Biochemist: The target is V-type proton ATPase subunit E from Halothermothrix orenii.

Target sequence: MDVSKKISVIKKEIINEALDKKEQIISREKDKWEKEYEDFKQKLDNKEKEIIELYRQEARMKKEQIVSRAVLKKKTEKRQKMDEYLHQILKELEEKLHEYRNDTGYRDFLKRLVKDSLNVMESSHVIIKLNSHDLKIFNEIQDELRNEIDNIEIEVANNPLNISGGVIVEDRDGKEIVENTFETCLEEVKEDIAVELHSKVL

Starting nanobody, numbered sequentially along the chain: QVQLVESGGGMVQPGGSLRLSCAASGFRFSDYIMSWVRRAPGKGPEWVSTIGLYFGITNYADSVKGRFTISRDNAKNTLYLQMNSLKPEDTALYYCAAQLLRGDLPHWGQGTQVTVSS

Predicted complex (target, then binder):
Amino acid sequence: MDVSKKISVIKKEIINEALDKKEQIISREKDKWEKEYEDFKQKLDNKEKEIIELYRQEARMKKEQIVSRAVLKKKTEKRQKMDEYLHQILKELEEKLHEYRNDTGYRDFLKRLVKDSLNVMESSHVIIKLNSHDLKIFNEIQDELRNEIDNIEIEVANNPLNISGGVIVEDRDGKEIVENTFETCLEEVKEDIAVELHSKVL
Amino acid sequence: QVQLVESGGGMVQPGGSLRLSCAASGFRFSDYIMSWVRRAPGKGPEWVSTIGLYFGITNYADSVKGRFTISRDNAKNTLYLQMNSLKPEDTALYYCAAQLLRGDLPHWGQGTQVTVSS
Repeated sequence: MDVSKKISVIKKEIINEALDKKEQIISREKDKWEKEYEDFKQKLDNKEKEIIELYRQEARMKKEQIVSRAVLKKKTEKRQKMDEYLHQILKELEEKLHEYRNDTGYRDFLKRLVKDSLNVMESSHVIIKLNSHDLKIFNEIQDELRNEIDNIEIEVANNPLNISGGVIVEDRDGKEIVENTFETCLEEVKEDIAVELHSKVL
Repeated sequence: QVQLVESGGGMVQPGGSLRLSCAASGFRFSDYIMSWVRRAPGKGPEWVSTIGLYFGITNYADSVKGRFTISRDNAKNTLYLQMNSLKPEDTALYYCAAQLLRGDLPHWGQGTQVTVSS
């Protein structure tokens, strides 16, 4: 039952009772009773409005909570799906990079990678660090590479790195370091893909 | 003829940001090692950053590392330097430089002024 309908019935009963008490009243007492009745009626009307608005406010808050929770759930599911795609893409790229070490074009790839790393060094005396596989290839291309790079003294580290591939170039003091490894490449691609996927979700 | 034209300099408060551009013409931009060099008042040239040819490999002076980002757009023949968290010490004339080979004499632009003051 609606609360406003109950209050309306109660107000009608009060009005009828006040009118029934009217018989003995001199003009001035009738005016007093009518004023008191109207004041009471106004208080009931105000209370009714307050109660209805409270219920409406609660309903609006519940509606907003339900909608907000549903939106968040959908957003979370999309984000999880995009993370799964990112993981799959990175796994496929990692596998292709490992296979590429056996490709006929890998020698030229390694040469370009080392050349780019050396070209951005400010220092004129550097140490090149490679894994054991890439070190063997570097020894084959070293003379060719040295003809394409000028004004830099290159040392090759004796101990192979424990990396999947690529190169690290340092100055002799270890103060200037350029890392261009498969690990750093995958991390940079991960960042770019994540940004692109995030923009499409939004 | 080889041309390098820097732009995007100006006055900015400490902590602010600017993006420099260097428009290149007269050579095959994608074949060139690109660098930013700056010259503060009363000082010699100071190397800022270099970007490579093939893989977007970058290197930075310690004084700007983490605050500046070098990039290139080979389709537009343009080199960029995004400068964030600028300090008064970054006040200088900024030049872009292009080299075909490491060790070559660079082609230089005329520079763009960056002033960082409160």

Structural biologist: Every structure and binding outcome here is computed, not measured.

Biochemist: Is L53H a gain-of-affinity change?

Structural biologist: No, predicted affinity is about the same, so the starting design remains the parent. Leucine and histidine at this CDR2 position both hydrogen-bond to target Asp116 through their backbone, which may explain the tolerance.

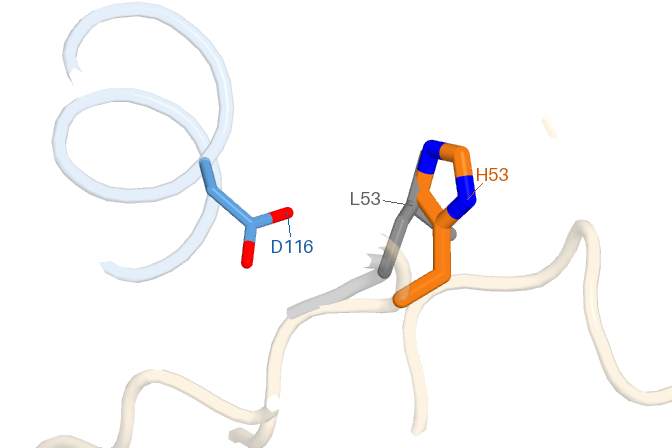
L53H beside target Asp116, with the old side chain gray, the new one orange and target residues blue. The close-ups each come from a single predicted structure, whose polar contacts are dashed; the description keeps to bonds found in a majority of the models.

Biochemist: Would dropping F55W from the panel mean missing a better binder?

Structural biologist: No, predicted binding declines. Phe55 in CDR2 rests against target Phe109, Arg112, Leu113 and Asp116. Tryptophan reaches target Phe182 and Cys185 but gives up Arg112 and Asp116, including a backbone hydrogen bond. The larger ring seems to fit this helix less well.

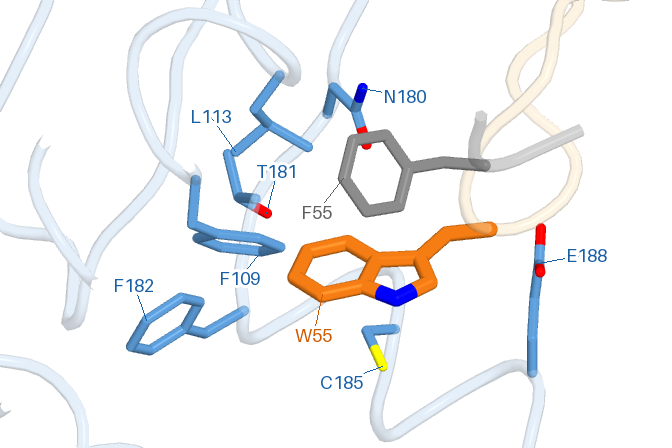
F55W with target Phe109, Leu113, Phe182 and Cys185.

Biochemist: Does the T58I and N59L mutant lose or gain affinity?

Structural biologist: It is predicted to lose a great deal. In CDR2, Thr58 only grazes the target, but Asn59 hydrogen-bonds to target Glu176 and the Val120 backbone. A leucine side chain cannot do that, though with two changes and no reliable placement of the mutant, the cause is uncertain.

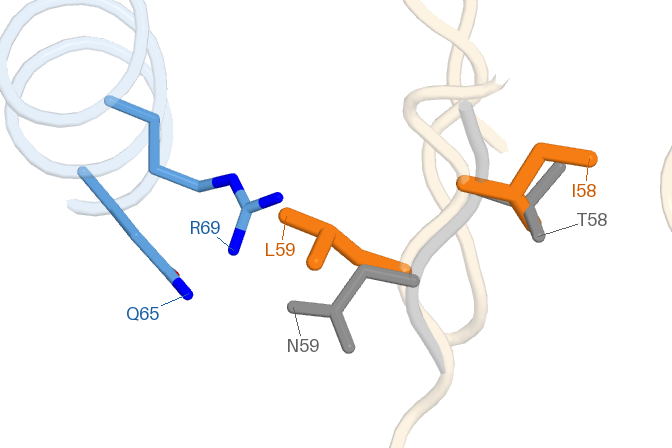
T58I and N59L with target Gln65 and Arg69, the parent overlaid on the mutant's pose.

Biochemist: Will the target be bound less tightly after F55M and R102Y?

Structural biologist: Yes, far less tightly in the prediction, which finds no dependable binding arrangement. The binder loses both the Phe55 ring and CDR3's Arg102 side chain, which hydrogen-bonds to the target backbone at Met121 and Ser123. Either loss could be responsible.

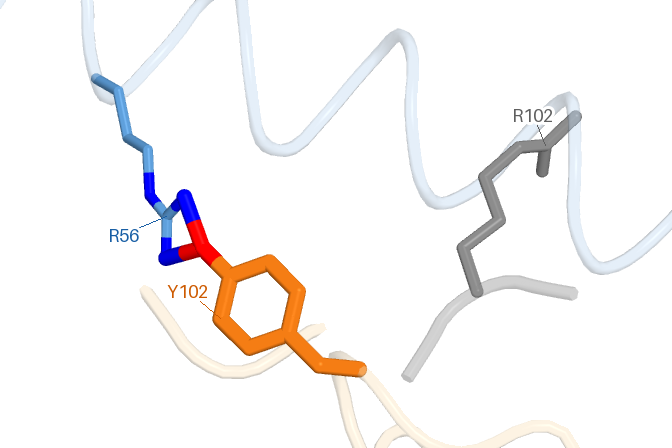
R102Y with target Arg56, the parent overlaid on the mutant's pose.

Biochemist: Are Y54R and L101Y together expected to increase affinity?

Structural biologist: No, a large decrease is expected. Tyr54 in CDR2 lies against target Arg112 and Asp116, while Leu101 in CDR3 only brushes target Glu148. The new arginine might repel Arg112, but the mutant's pose is uncertain and the two effects cannot be separated.

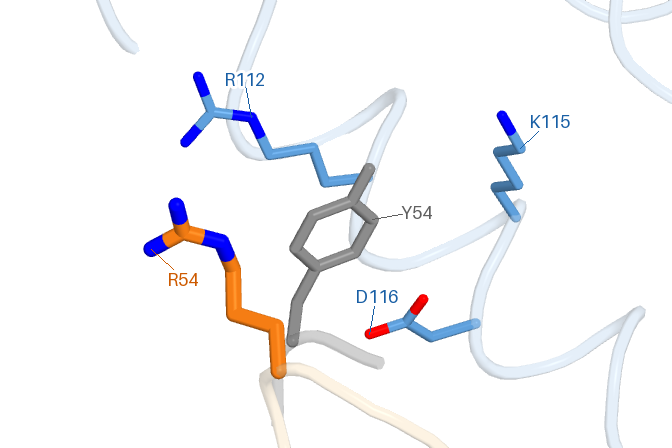
Y54R with target Arg112, Lys115 and Asp116.

Biochemist: Does L53V with L101S bring a gain in affinity?

Structural biologist: Yes, predicted affinity improves slightly, and this mutant becomes the parent. Binder Val53 keeps the backbone bond to target Asp116, and Ser101, like the leucine, hardly meets target Glu148. Binder Arg102 even loses a backbone bond to target Asp150, so the contacts don't explain the gain.

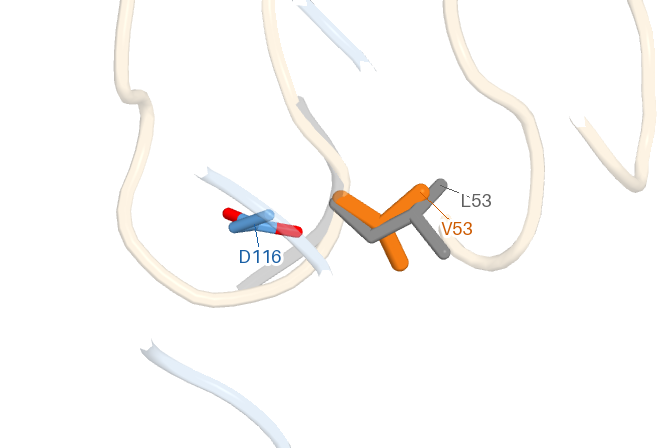
L53V beside target Asp116.

Biochemist: If I leave out I57M, do I miss a better binder?

Structural biologist: No, modelled binding weakens. Ile57 in CDR2 sits among target Asp116, Ser117, Val120 and Asn180. Methionine loses Ser117, and binder Asn59 loses its contact with target Val178. A longer, flexible chain may suit this spot less than a branched one.

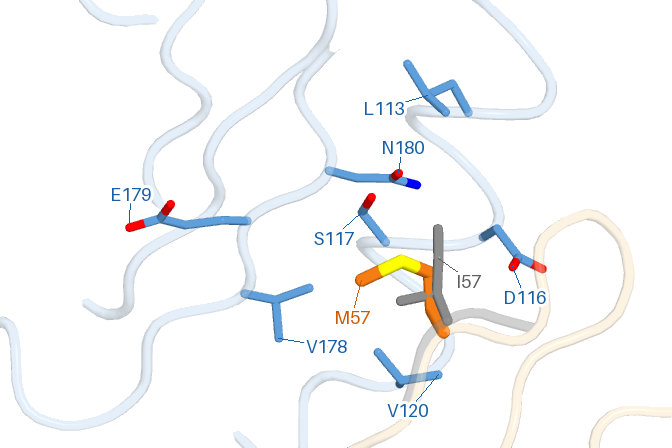
I57M among target Asp116, Ser117, Val120 and Asn180.

Biochemist: Does I57T lose or gain affinity relative to the parent?

Structural biologist: It gains predicted affinity and is carried forward. Threonine gives up some packing but hydrogen-bonds to target Asp116 and Asn180. It branches near the backbone as isoleucine does, and its hydroxyl probably suits these polar neighbours better than a hydrocarbon.

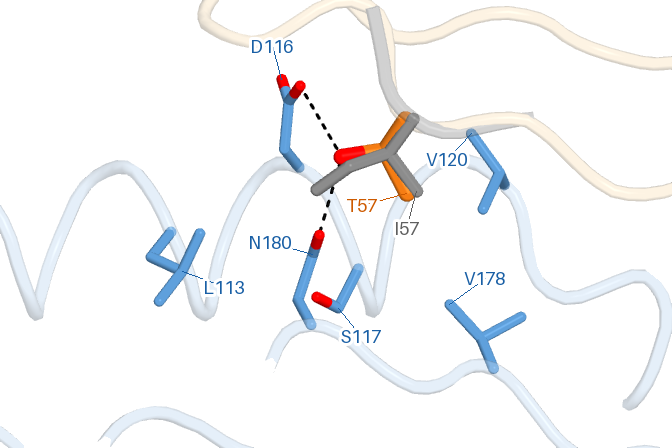
I57T among target Asp116, Ser117, Val120 and Asn180.

Biochemist: Will binding be looser after I33T and V53A?

Structural biologist: Yes, it is predicted to be slightly looser. Thr33 in CDR1 adds a hydrogen bond to target Asn119, which isoleucine only leans on, and binder Ala53 keeps its backbone bond. However, binder Thr57 loses its hold on target Asp116, which may outweigh the new bonds here and at binder Ser101.

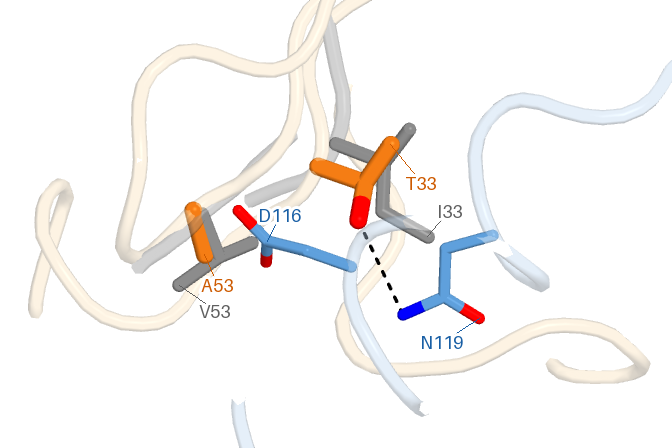
I33T and V53A with target Asp116 and Asn119.

Biochemist: Is V53G expected to increase affinity?

Structural biologist: No, a large decrease is expected. The backbone bond from binder position 53 to target Asp116 disappears, as does binder Tyr54's packing against that aspartate. Leucine, histidine, valine and alanine all keep the bond, so glycine's flexibility may unsettle the loop.

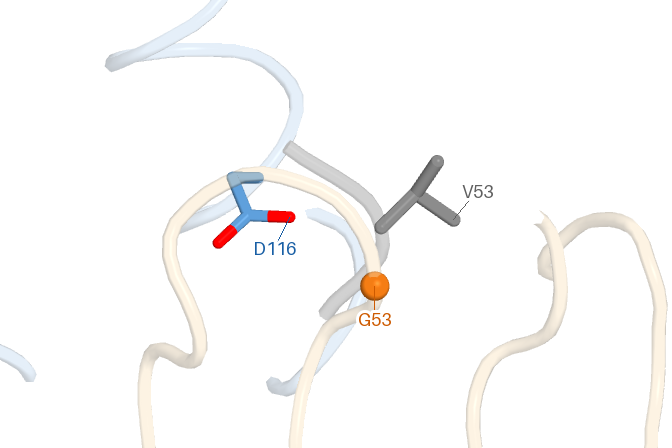
V53G beside target Asp116.

Biochemist: Is T57N a gain-of-affinity change?

Structural biologist: No, it sharply reduces predicted affinity. Asparagine keeps threonine's hydrogen bonds to target Asp116 and Asn180 and adds one to Ser117, while binder Asn59 and Arg102 lose some contacts. The size of the drop is not well explained, but extra hydrogen bonds need not mean a better fit.

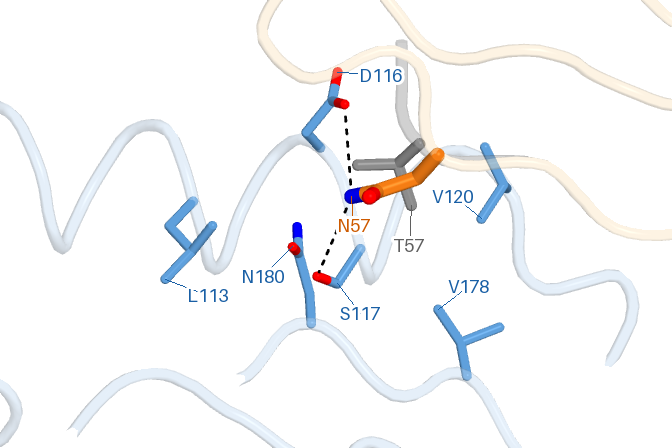
T57N among target Asp116, Ser117, Val120 and Asn180.

Biochemist: Would skipping T50H combined with T57N mean missing a better binder?

Structural biologist: No, computed binding is far weaker. His50 in CDR2 keeps threonine's contact with target Val120 and adds a hydrogen bond to Glu122, but binder Asn57 lacks the bond to target Asp116. Since T57N alone fares so poorly, the histidine's effect is unclear.

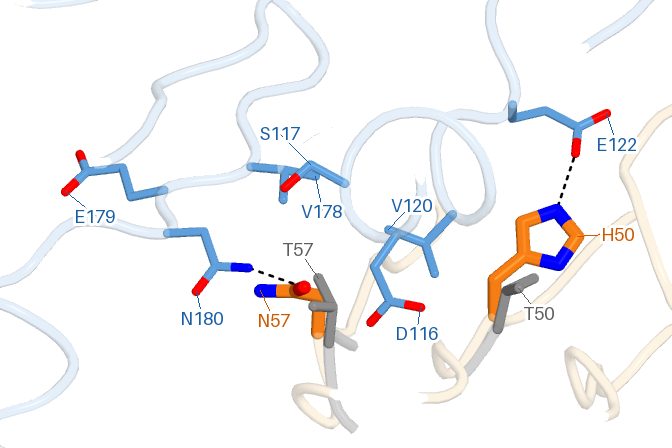
T50H and T57N with target Asp116, Val120, Glu122 and Asn180.

Biochemist: Does G103H lose or gain affinity?

Structural biologist: It loses predicted affinity. Gly103 in CDR3 skims target Asp150 and Asn151, whereas histidine presses against Asp150 and hydrogen-bonds to it. Added contacts don't account for a loss; perhaps the loop needs glycine's small size or backbone freedom.

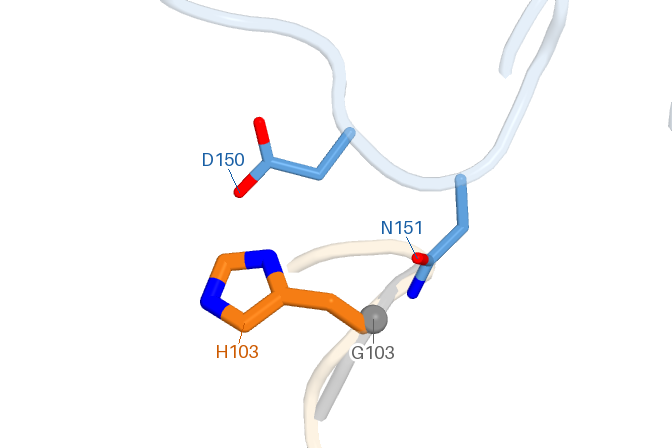
G103H with target Asp150 and Asn151, the parent overlaid on the mutant's pose.

Biochemist: Will the target be held less tightly after Y54S?

Structural biologist: No, about equally tightly by prediction, and the parent keeps Tyr54. Serine loses the ring's packing against target Arg112, Lys115 and Asp116 but retains the backbone bond to Asp116. The ring seems dispensable, although extra packing by binder Thr57 may compensate.

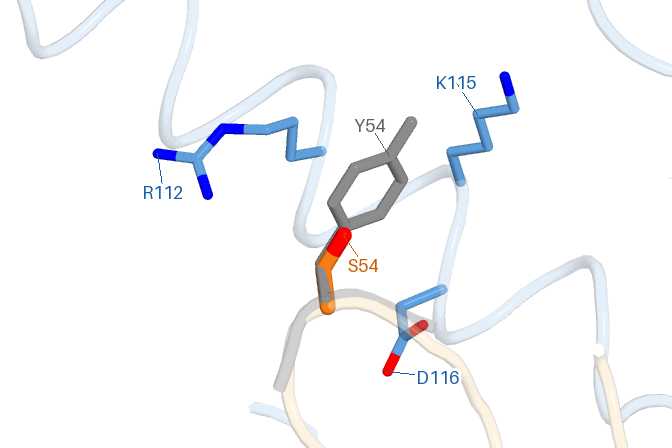
Y54S with target Arg112, Lys115 and Asp116.

Biochemist: Should we expect S101K to increase affinity?

Structural biologist: Yes, a slight increase is expected, making this the new parent. Lysine, like serine, scarcely reaches target Glu148, and binder Thr57 picks up a contact with target Val120. The positive charge might favor this acidic neighbourhood, but no salt bridge appears.

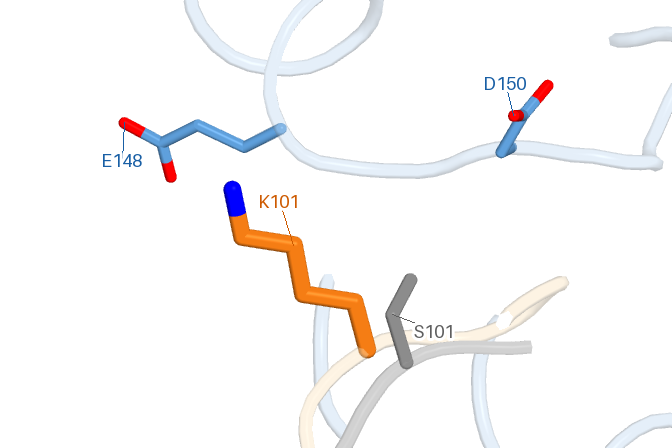
S101K near target Glu148 and Asp150.

Biochemist: Is I33T on its own a gain-of-affinity change?

Structural biologist: No, it reduces predicted affinity. Binder Ile33 lies against target Asn119, whereas threonine here makes only glancing contact and no hydrogen bond. The larger hydrophobic side chain probably fills that space more dependably.

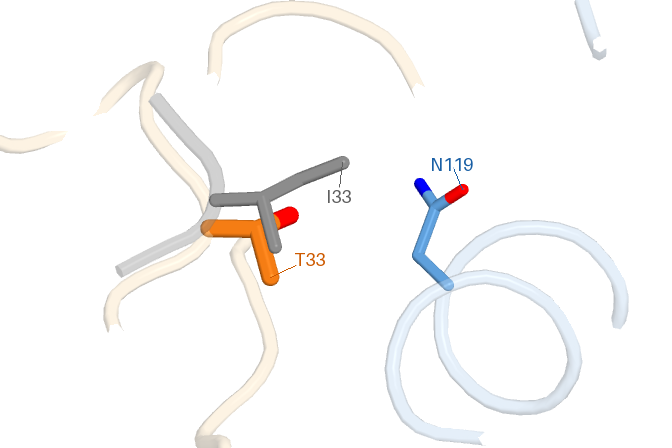
I33T beside target Asn119.

Biochemist: Would I miss a better binder by dropping K101N?

Structural biologist: No, it is predicted to bind about the same, so the parent keeps Lys101. Both side chains stay at the fringe of target Glu148, and the tie suggests that positive charge there matters little.

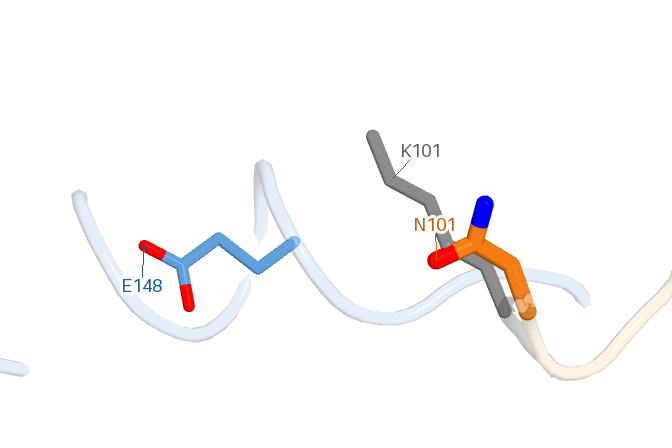
K101N near target Glu148.

Biochemist: Does the F55E and G56R mutant lose or gain affinity?

Structural biologist: It loses modelled affinity. Binder Arg56, replacing a glycine with almost no contact, meets target Cys185 and forms a salt bridge with Glu188. But binder Glu55 keeps none of phenylalanine's contacts. A carboxylate probably suits target Phe109 and Leu113 poorly, though neither change is isolated.

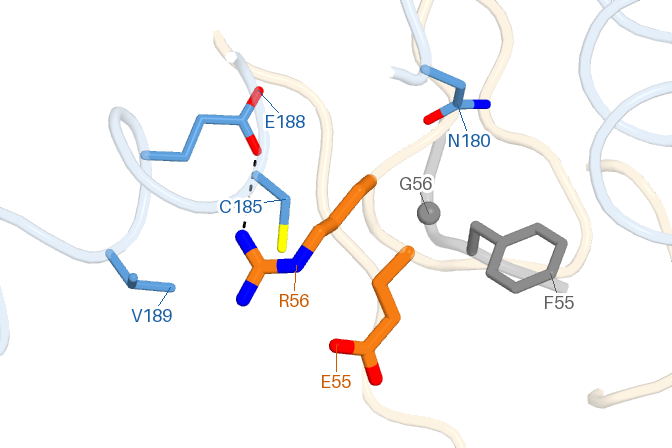
F55E and G56R with target Cys185 and Glu188, the parent overlaid on the mutant's pose.

Biochemist: With Lys101 in the parent, will T57N loosen binding?

Structural biologist: Yes, predicted binding is far looser. Asparagine keeps target Val120 and Asn180 but loses threonine's bond and packing with Asp116. Binder Asn59 again loses target Val178, suggesting that threonine's compact shape matters alongside its polarity.

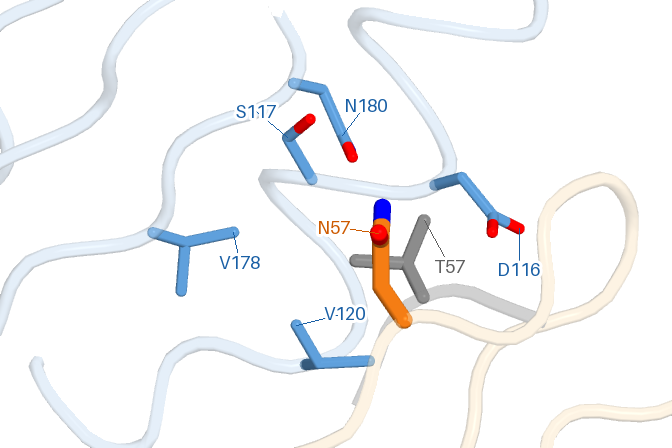
T57N with target Asp116, Val120, Val178 and Asn180.

Biochemist: Which design is best overall?

Structural biologist: The one carrying L53V, I57T and L101K. It has a confidently modelled interface and is predicted to bind far better than the start.

Its sequence: QVQLVESGGGMVQPGGSLRLSCAASGFRFSDYIMSWVRRAPGKGPEWVSTIGVYFGTTNYADSVKGRFTISRDNAKNTLYLQMNSLKPEDTALYYCAAQLKRGDLPHWGQGTQVTVSS

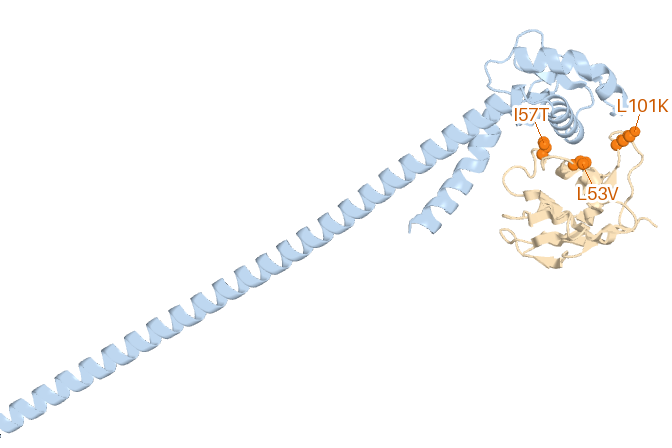
The final complex, target pale blue and binder pale orange, with side chains that differ from the start as orange spheres.

Biochemist: What does this target want from a binder?

Structural biologist: The predictions favor CDR2 settled against the target helix around Asp116. On the binder, that means phenylalanine at 55 for the hydrophobic patch, backbone hydrogen bonds from 53 through 55, and a small, branched, polar threonine at 57 bridging target Asp116 and Asn180.

They also favor keeping binder Ile33 against target Asn119, with binder Trp47 and Thr50 meeting target Glu122 and Val120. The binder's hydrogen-bonding Asn59 and Arg102 look important, though each is changed only in a double mutant. Its positions 54 and 101 allow some variety.

The predictions argue against glycine at 53, tryptophan at 55, methionine or asparagine at 57, threonine at 33 and histidine at 103, even where these add contacts.